User: I have an antibody Fv designed against a DUF3846 domain-containing protein from Actinomadura. How does it sit?

Target: MMDRKALVLTHTGQLSQLQLPDQGPGDVVGRAIREAIECAYFEVVRLTDAWDMWLDEEGLFSKPLNLYATALGYQYGRIYHPLRGAVLFATADAHGDTLGLTPDQAAALRAQLTGLEIFPPVSVAS

Starting design: VH: EVQLVQSGAEVKKPGESLKISCKGSGYRFTSGGIHWVRQAPGQRLEWMGSISTYTGEPAYNQKFKDRFVFSLDTSVSTAYLQISSLKAEDTAVYYCARSYNLALDYWGQGTTVTVSS VL: DIQMTQSPSSVSASVGDRVTITCSASQGIKSALNWYQQKPGKAPKLLIYHASYLQSGVPSRFSGSGSGTDFTLTISSLQPEDFATYYCQYLRRTSGTFGGGTKLEIK

Structure prediction before any mutation:
């Protein structure tokens, strides 16, 4: 049973699943995250104890507005400026190691994103 | 509350080594970068470089790529700056700072290093 | 290899004055420009990031503007607690440069 699910939210409102690779040498998890959100360097915003939101550290310089991630970040009082580019959602253990979302964590996040009153609404892939 | 707490002041002689600690609390430590900034007495701030708290990969200002080593112990949410072969010119206050949006939003209190014979 | 030229190096002003500090980059840096305030014996404090975003908890009399190579920090009505040294900074993950600083003194 693979418990390494992340959710990726594009600036256009498309929400999709990503299977994070198992931990391994050479920063394989970090590369998968950087590839998924298309960045050279990332940073993490903790929205709740359940959700870490990964984003392009350089996104403010050239990436398009992600109104959906922005609304969610403001809702939790975790940001003070619009977010840009695709974002990835995962969780972490008490040591800060990246974990995939549980089915309940993913379902709750998906419900919050699809419940945003933004047009066009978040669209869940497959 | 986000805090960065640095180790205490150091008085050293030329040729010795030291290691400054920077312990983060109140946020997920493995969240981006820790940057190191130096300020010699009466001088401007100097950016020394950064380290990814996720990968441990450092990036150094060319001026500081000899004798200065950044490292981490993520199990205790701590970044380190090691300075070897100390010189009198290394006398300065050394700061660690957290980056967010490529800005240094929270700073340690600084570690004063005095190198004199 | 980006150099930051900050001016003036010092300014003398009175409470209530409008103060403007400038910072010029040797190359285009888009909006990768931060402003910090530093009081004697203290760590710097972030005021403005990304050229114009006000950091949480910073009074609204502080504002930043500019993009490309030329940037400005403005204090619209100087208060007694604003007498300090101000630094601009270009920052990326693998490179960074502070300006020379501007000491703001009471007249």
């Amino acid at each position: 049973m693979m418990d390494r699910k992340a959710l990726v939210l594009t600036h256009t409102g498309q929400l999709s699943q990503l299977q994070l690779p198992d931990q391994g040498p050479g920063d394989v998890v970090g590369r998968a995250i950087r590839e998924a959100i298309e960045c050279a360097y990332f940073e993490v915003v903790r929205l709740t104890d359940a959700w870490d939101m990964w984003l392009d550290e350089e996104g403010l310089f050239s990436k398009p507005l992600n109104l959906y991630a922005t609304a969610l970040g403001y809702q939790y009082g975790r940001i003070y400026h619009p977010l840009r580019g695709a974002v990835l959602f995962a969780t972490a253990d008490a040591h800060g190691d990246t974990l995939g979302l549980t089915p309940d964590q993913a379902a709750a996040l998906r419900a919050q994103l699809t419940g945003l009153e933004i047009f066009p609404p978040v669209s869940v892939a497959s | 509350e986000v805090q960065l707490v640095q180790s205490g002041a150091e008085v050293k002689k030329p040729g010795e080594s030291l290691k400054i600690s920077c312990k983060g609390s109140g946020y997920r430590f493995t969240s981006g970068g820790i940057h190191w900034v130096r300020q010699a007495p009466g001088q401007r701030l100097e950016w020394m470089g950064s380290i990814s708290t996720y990968t441990g990969e450092p990036a150094y200002n060319q001026k500081f790529k000899d004798r200065f080593v950044f490292s981490l112990d993520t199990s205790v949410s701590t970044a380190y700056l090691q300075i070897s072969s100390l010189k009198a010119e290394d006398t300065a206050v050394y700061y660690c700072a957290r980056s967010y949006n490529l800005a240094l939003d929270y700073w340690g209190q600084g570690t004063t290093v005095t190198v004199s014979s | 290899d980006i150099q930051m030229t900050q001016s003036p190096s010092s300014v003398s002003a009175s409470v209530g004055d409008r103060v403007t500090i400038t910072c010029s980059a040797s190359q285009g840096i888009k909006s990768a420009l931060n402003w910090y305030q530093q009081k004697p014996g203290k760590a710097p404090k972030l005021l403005i990031y990304h050229a114009s975003y006000l950091q949480s908890g910073v009074p609204s009399r502080f504002s930043g503007s500019g993009s490309g190579t030329d940037f400005t920090l403005t204090i619209s009505s100087l208060q007694p607690e604003d007498f300090a040294t101000y630094y601009c900074q270009y920052l990326r993950r693998t490179s960074g440069t502070f300006g020379g600083g501007t000491k703001l003194e009471i007249k």

Reply: All structures and outcomes here are model predictions, not experimental results. Numbering runs sequentially along each chain; binder residues are marked heavy or light.

The heavy chain lies against the target's F42–R46 strand and nearby W54, with CDR-H3 reaching E57, L60, F61 and H81. The light chain covers F61 and the Y80–P82 loop, and forms salt bridges with E57 and E58.

User: Heavy Y54 in CDR-H2 packs against the target's G30, F42 and W54. Does Y54F make a worse binder?

Reply: No, predicted binding is about the same. Phenylalanine keeps F42 and W54 and trades G30 for V44, so the hydroxyl seems dispensable here. The starting design stays.

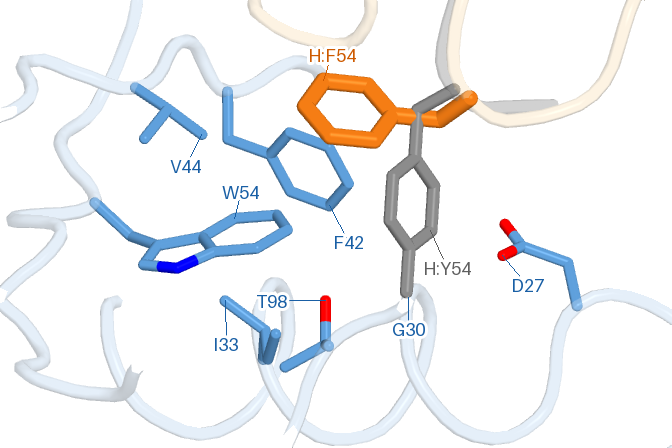
Heavy Y54F near F42, V44 and W54, with the old side chain gray, the new one orange and target residues blue. These views use one predicted model apiece and draw its polar contacts as dashes; the discussion ignores those that don't recur across predictions.

User: Heavy R28 in CDR-H1 pairs with D52, touches W54 and hydrogen-bonds to G96 and T98, close to the like-charged R46. Is heavy R28L/Y54I an upgrade or a downgrade?

Reply: Neither; it is a predicted sideways move and is not kept. Heavy L28 rests on V44 and R46, while heavy I54 retains F42 and W54. Packing and relief from repulsion may offset the lost polar bonds.

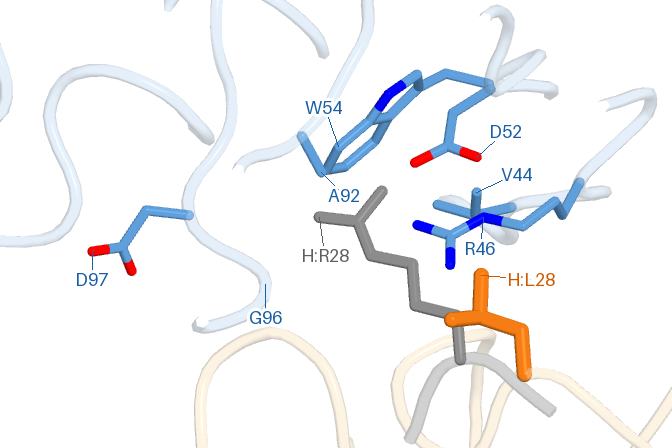
Heavy R28L near V44, R46 and D52.

User: Heavy Y100 in CDR-H3 lies on E43 and V45. Is Y100F tolerated without loss of affinity?

Reply: Yes, and predicted affinity even improves, making this the best design so far. The ring adds contact with H81, and heavy S31 now packs against V44. Shedding the hydroxyl probably lets the ring settle more snugly.

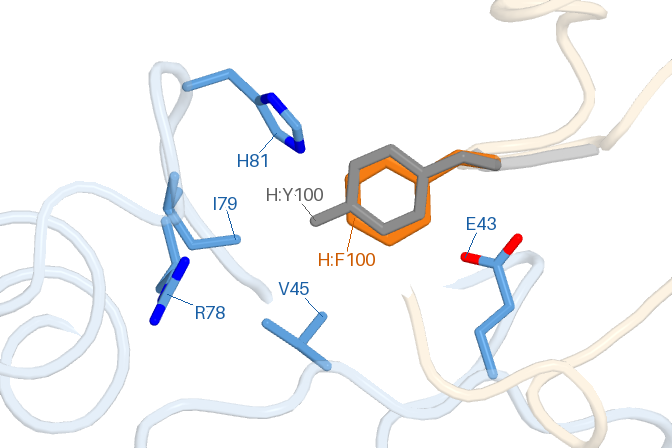
Heavy Y100F near E43, V45 and H81.

User: Light R93 in CDR-L3 touches Y41 and forms a salt bridge with E57. Does R93I bind worse than the best design so far?

Reply: Yes, it is predicted to bind worse. Isoleucine touches Y41, E57 and E58 but cannot pair with a charge, and hydrogen bonds to T98 and L60 disappear elsewhere. This acidic loop seems to favor the arginine, which stays.

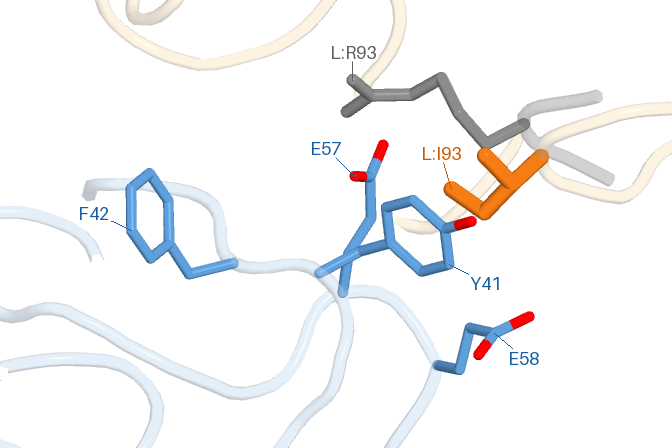
Light R93I near Y41, E57 and E58.

User: Heavy F100 contacts E43, V45 and H81; light Y53 in CDR-L2 contacts H81 and P82. Upgrade or downgrade for heavy F100N/light Y53T?

Reply: A large predicted downgrade, so it is dropped. No reliable bound arrangement emerges. Removing both rings around H81 may cost too much packing, but their effects cannot be separated.

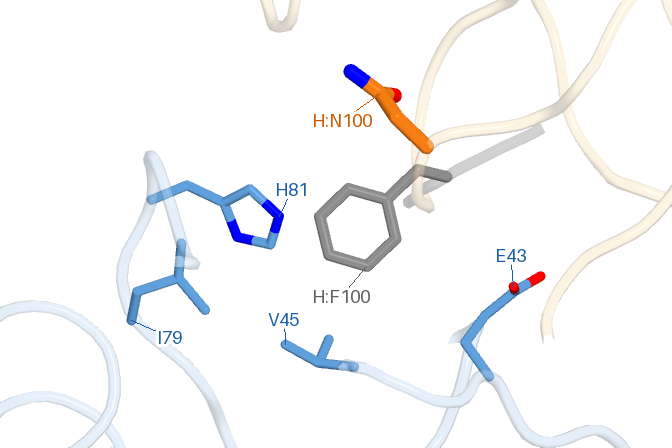
Heavy F100N near E43, V45 and H81.

User: Light S56 in CDR-L2 rests against Y80. Is S56L tolerated?

Reply: Yes, with predicted affinity unchanged. Leucine also reaches only Y80, so extra bulk appears to add little. Serine stays.

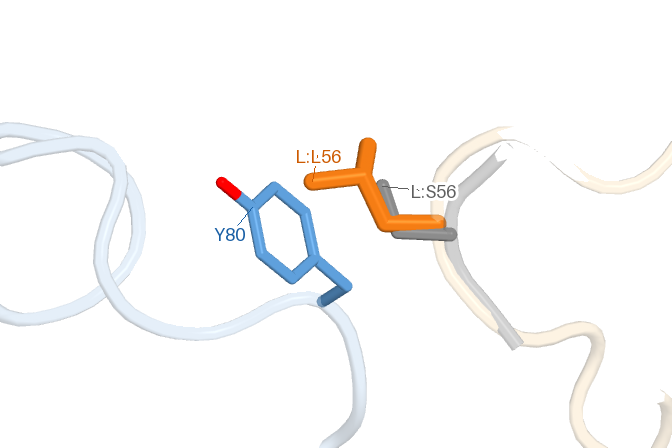
Light S56L beside Y80.

User: Heavy L102 in CDR-H3 packs against E57 and F61. Does heavy F100Y/L102D, which also restores the tyrosine, bind worse?

Reply: Yes, far worse in the prediction, and it is discarded. Heavy Y100 loses H81, while heavy D102 loses F61 and brings negative charge near E57 and E58. Repulsion probably compounds the cost of undoing Y100F.

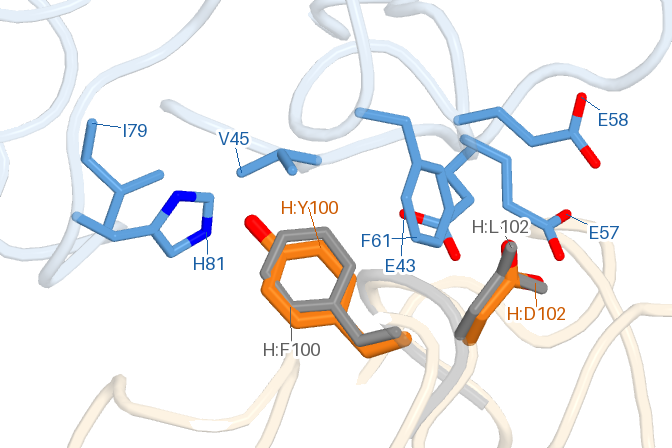
Heavy F100Y/L102D near E43, E57, E58, F61 and H81.

User: Heavy R28 still pairs with D52 and bonds to G96 and T98, near R46. Is R28E an upgrade or a downgrade?

Reply: A large predicted downgrade, so arginine stays. Glutamate forms a salt bridge with R46 but loses the other contacts. Since leucine was tolerated alongside Y54I, the trouble may be the negative charge itself, near D52.

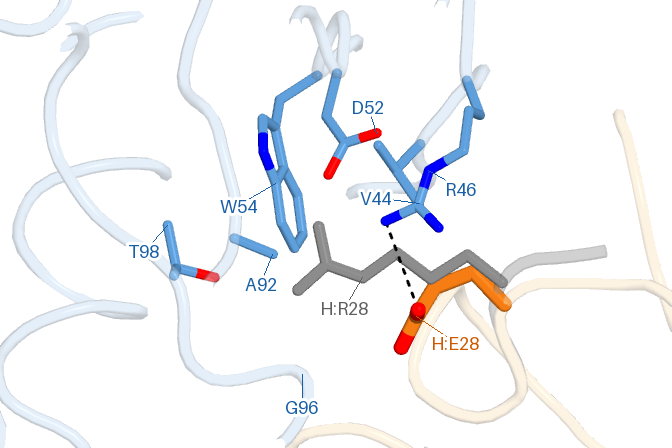
Heavy R28E near R46, D52 and T98.

User: Can heavy F100, on E43, V45 and H81, take F100V without losing affinity?

Reply: No, predicted affinity falls, so phenylalanine stays. Valine only grazes E43, and heavy S31 loses its packing on V44. Being nonpolar seems insufficient without the ring's reach.

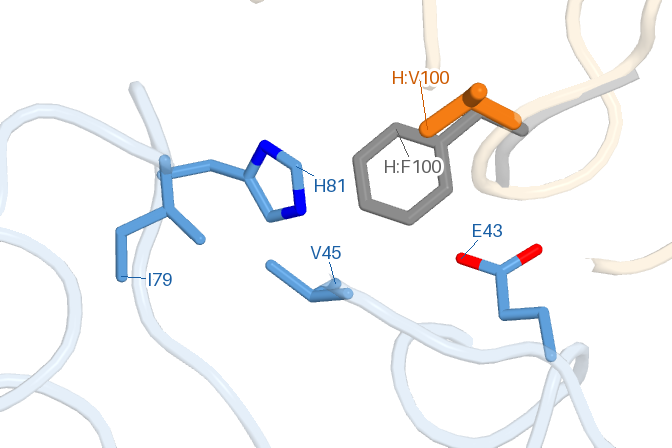
Heavy F100V near E43, V45 and H81.

User: Light R92 in CDR-L3 leans on F61. Does heavy F100Y/light R92W, again reverting the ring beside H81, make a worse binder?

Reply: Yes, it is predicted to bind far worse and is dropped. Heavy Y100 loses H81, light W92 touches E58 and F61, and light R93 switches its salt bridge from E57 to E58. Losing positive charge beside these acids may hurt, though the reversion confounds that reading.

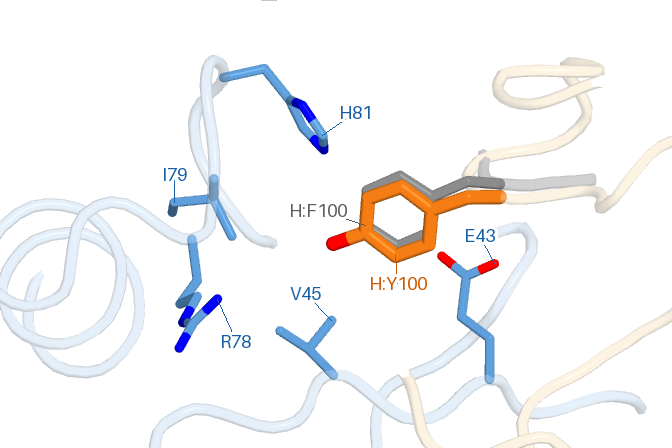
Heavy F100Y near E43, V45 and H81.

User: For heavy L102, against E57 and F61, is L102M an upgrade or a downgrade?

Reply: A predicted downgrade, so leucine stays. Methionine keeps both partners and adds E58, so the contacts do not explain the loss. Leucine's branched shape may simply fit better.

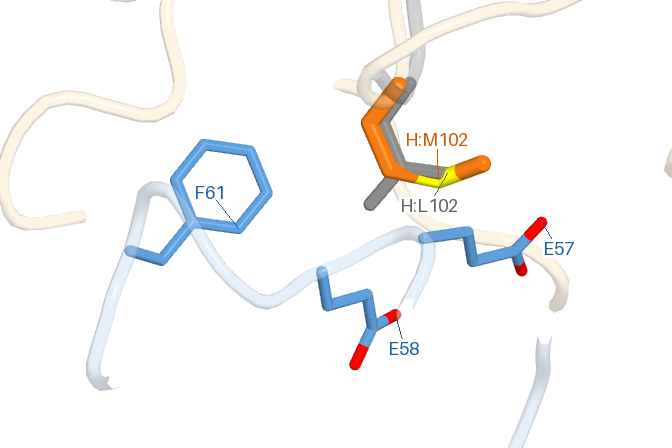
Heavy L102M near E57, E58 and F61.

User: Heavy N101 in CDR-H3 touches L60 and hydrogen-bonds to H81, while its backbone bonds to E43. Is N101M tolerated?

Reply: Yes, with predicted affinity about level, though it is not adopted. The backbone bond survives, and packing against L55, L60 and H81 may compensate for the lost hydrogen bond to H81.

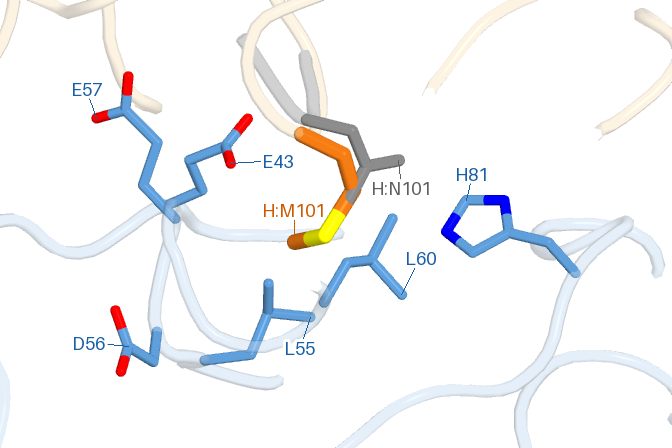
Heavy N101M near E43, L55, L60 and H81.

User: Back at heavy L102, beside E57 and F61, does L102H bind worse?

Reply: Yes, predicted binding is far worse, so leucine remains. Histidine touches E57, E58 and F61 and even bonds to the E57 backbone. That may not repay the cost of fitting a polar ring into space suited to leucine.

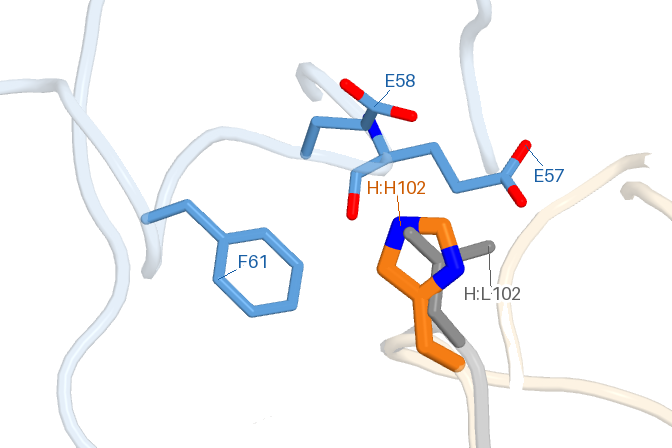
Heavy L102H near E57, E58 and F61.

User: And heavy N101S, where asparagine contacts E43, L60 and H81: upgrade or downgrade?

Reply: A predicted upgrade, and now the best design so far. Serine gives up L60 but keeps the hydrogen bonds to E43 and H81, adding a side-chain bond to E43. A small hydroxyl seems well placed between those polar partners.

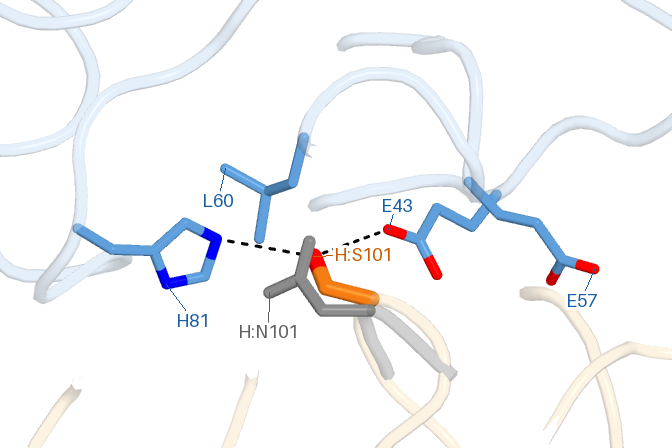
Heavy N101S near E43, L60 and H81.

User: Heavy G32 in CDR-H1 only brushes F42 and E43, and light S31 in CDR-L1 hardly reaches F61. Is heavy G32L/light S31V tolerated?

Reply: Yes, and predicted affinity rises, so both mutations carry forward. Heavy L32 packs against E43, light V31 against L60, and heavy F100 gains I79, although heavy S101 loses its added bond to E43. Filling spare room probably helps, but neither mutation can be credited alone.

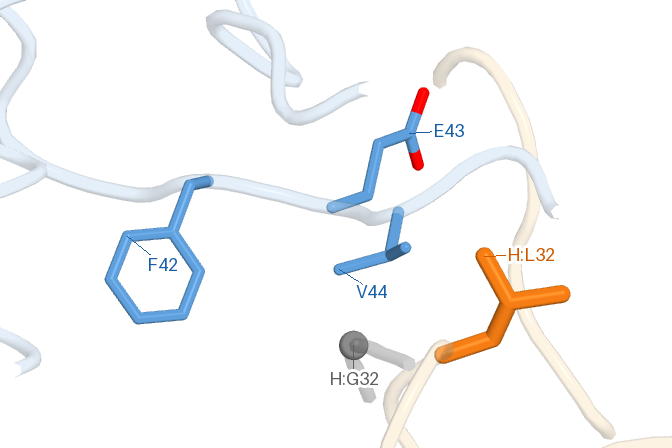
Heavy G32L near F42, E43 and V44.

User: Light Y90 in CDR-L3 packs against F61. Does Y90N make a worse binder?

Reply: No, predicted binding is similar, and tyrosine stays. Asparagine scarcely meets F61, but other binder residues surrounding that ring may cover for it.

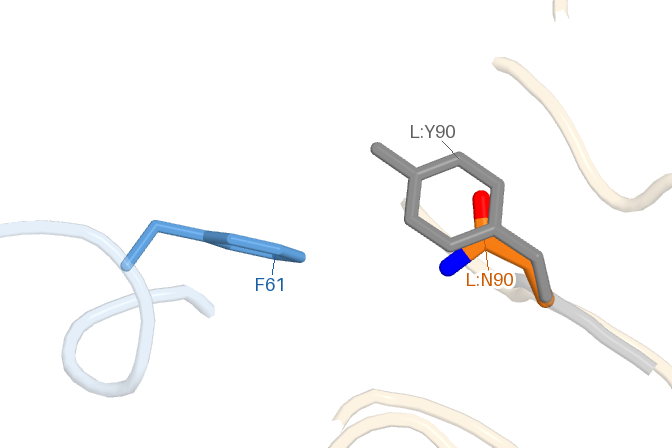
Light Y90N beside F61.

User: Heavy R28 now lies against R46 and still pairs with D52. Is R28N an upgrade or a downgrade?

Reply: Neither; predicted binding holds steady, and the mutation is not kept. Asparagine merely skims G96. Losing the salt bridge may be balanced by escaping repulsion from R46.

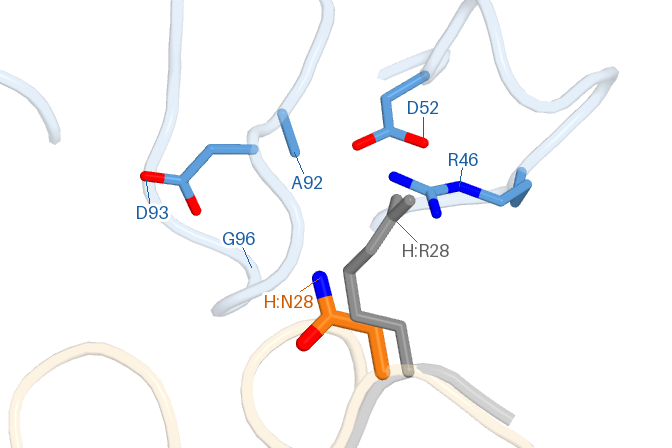
Heavy R28N near R46, D52 and G96.

User: Which design is best overall, and what does this target want?

Reply: The best carries heavy G32L/Y100F/N101S and light S31V. It is predicted to bind far better than the start, with a confidently modelled interface.

Final design: VH: EVQLVQSGAEVKKPGESLKISCKGSGYRFTSLGIHWVRQAPGQRLEWMGSISTYTGEPAYNQKFKDRFVFSLDTSVSTAYLQISSLKAEDTAVYYCARSFSLALDYWGQGTTVTVSS VL: DIQMTQSPSSVSASVGDRVTITCSASQGIKVALNWYQQKPGKAPKLLIYHASYLQSGVPSRFSGSGSGTDFTLTISSLQPEDFATYYCQYLRRTSGTFGGGTKLEIK

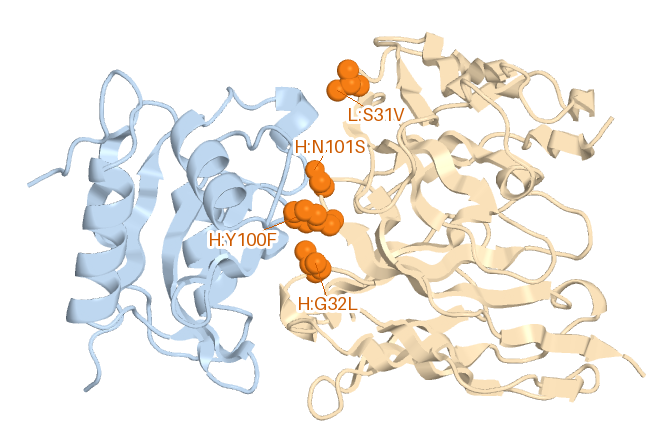
The final complex, with the target pale blue, the binder pale orange and side chains that differ from the start as orange spheres.

The predictions favor an interface centered on CDR-H3: phenylalanine at heavy 100 across E43, V45, I79 and H81, serine at heavy 101 between E43 and H81, and leucine at heavy 102 against F61. They also favor arginine at light 93 facing the acidic E57–E58 loop, and possibly at light 92. Leucine at heavy 32 and valine at light 31 help as a pair, packing against E43 and L60.

Heavy 54, light 56 and light 90 accept the mutations tried, and heavy 28 accepts neutral side chains. The predictions argue against an acid at heavy 28, a smaller side chain or tyrosine at heavy 100, and polar residues or even methionine at heavy 102.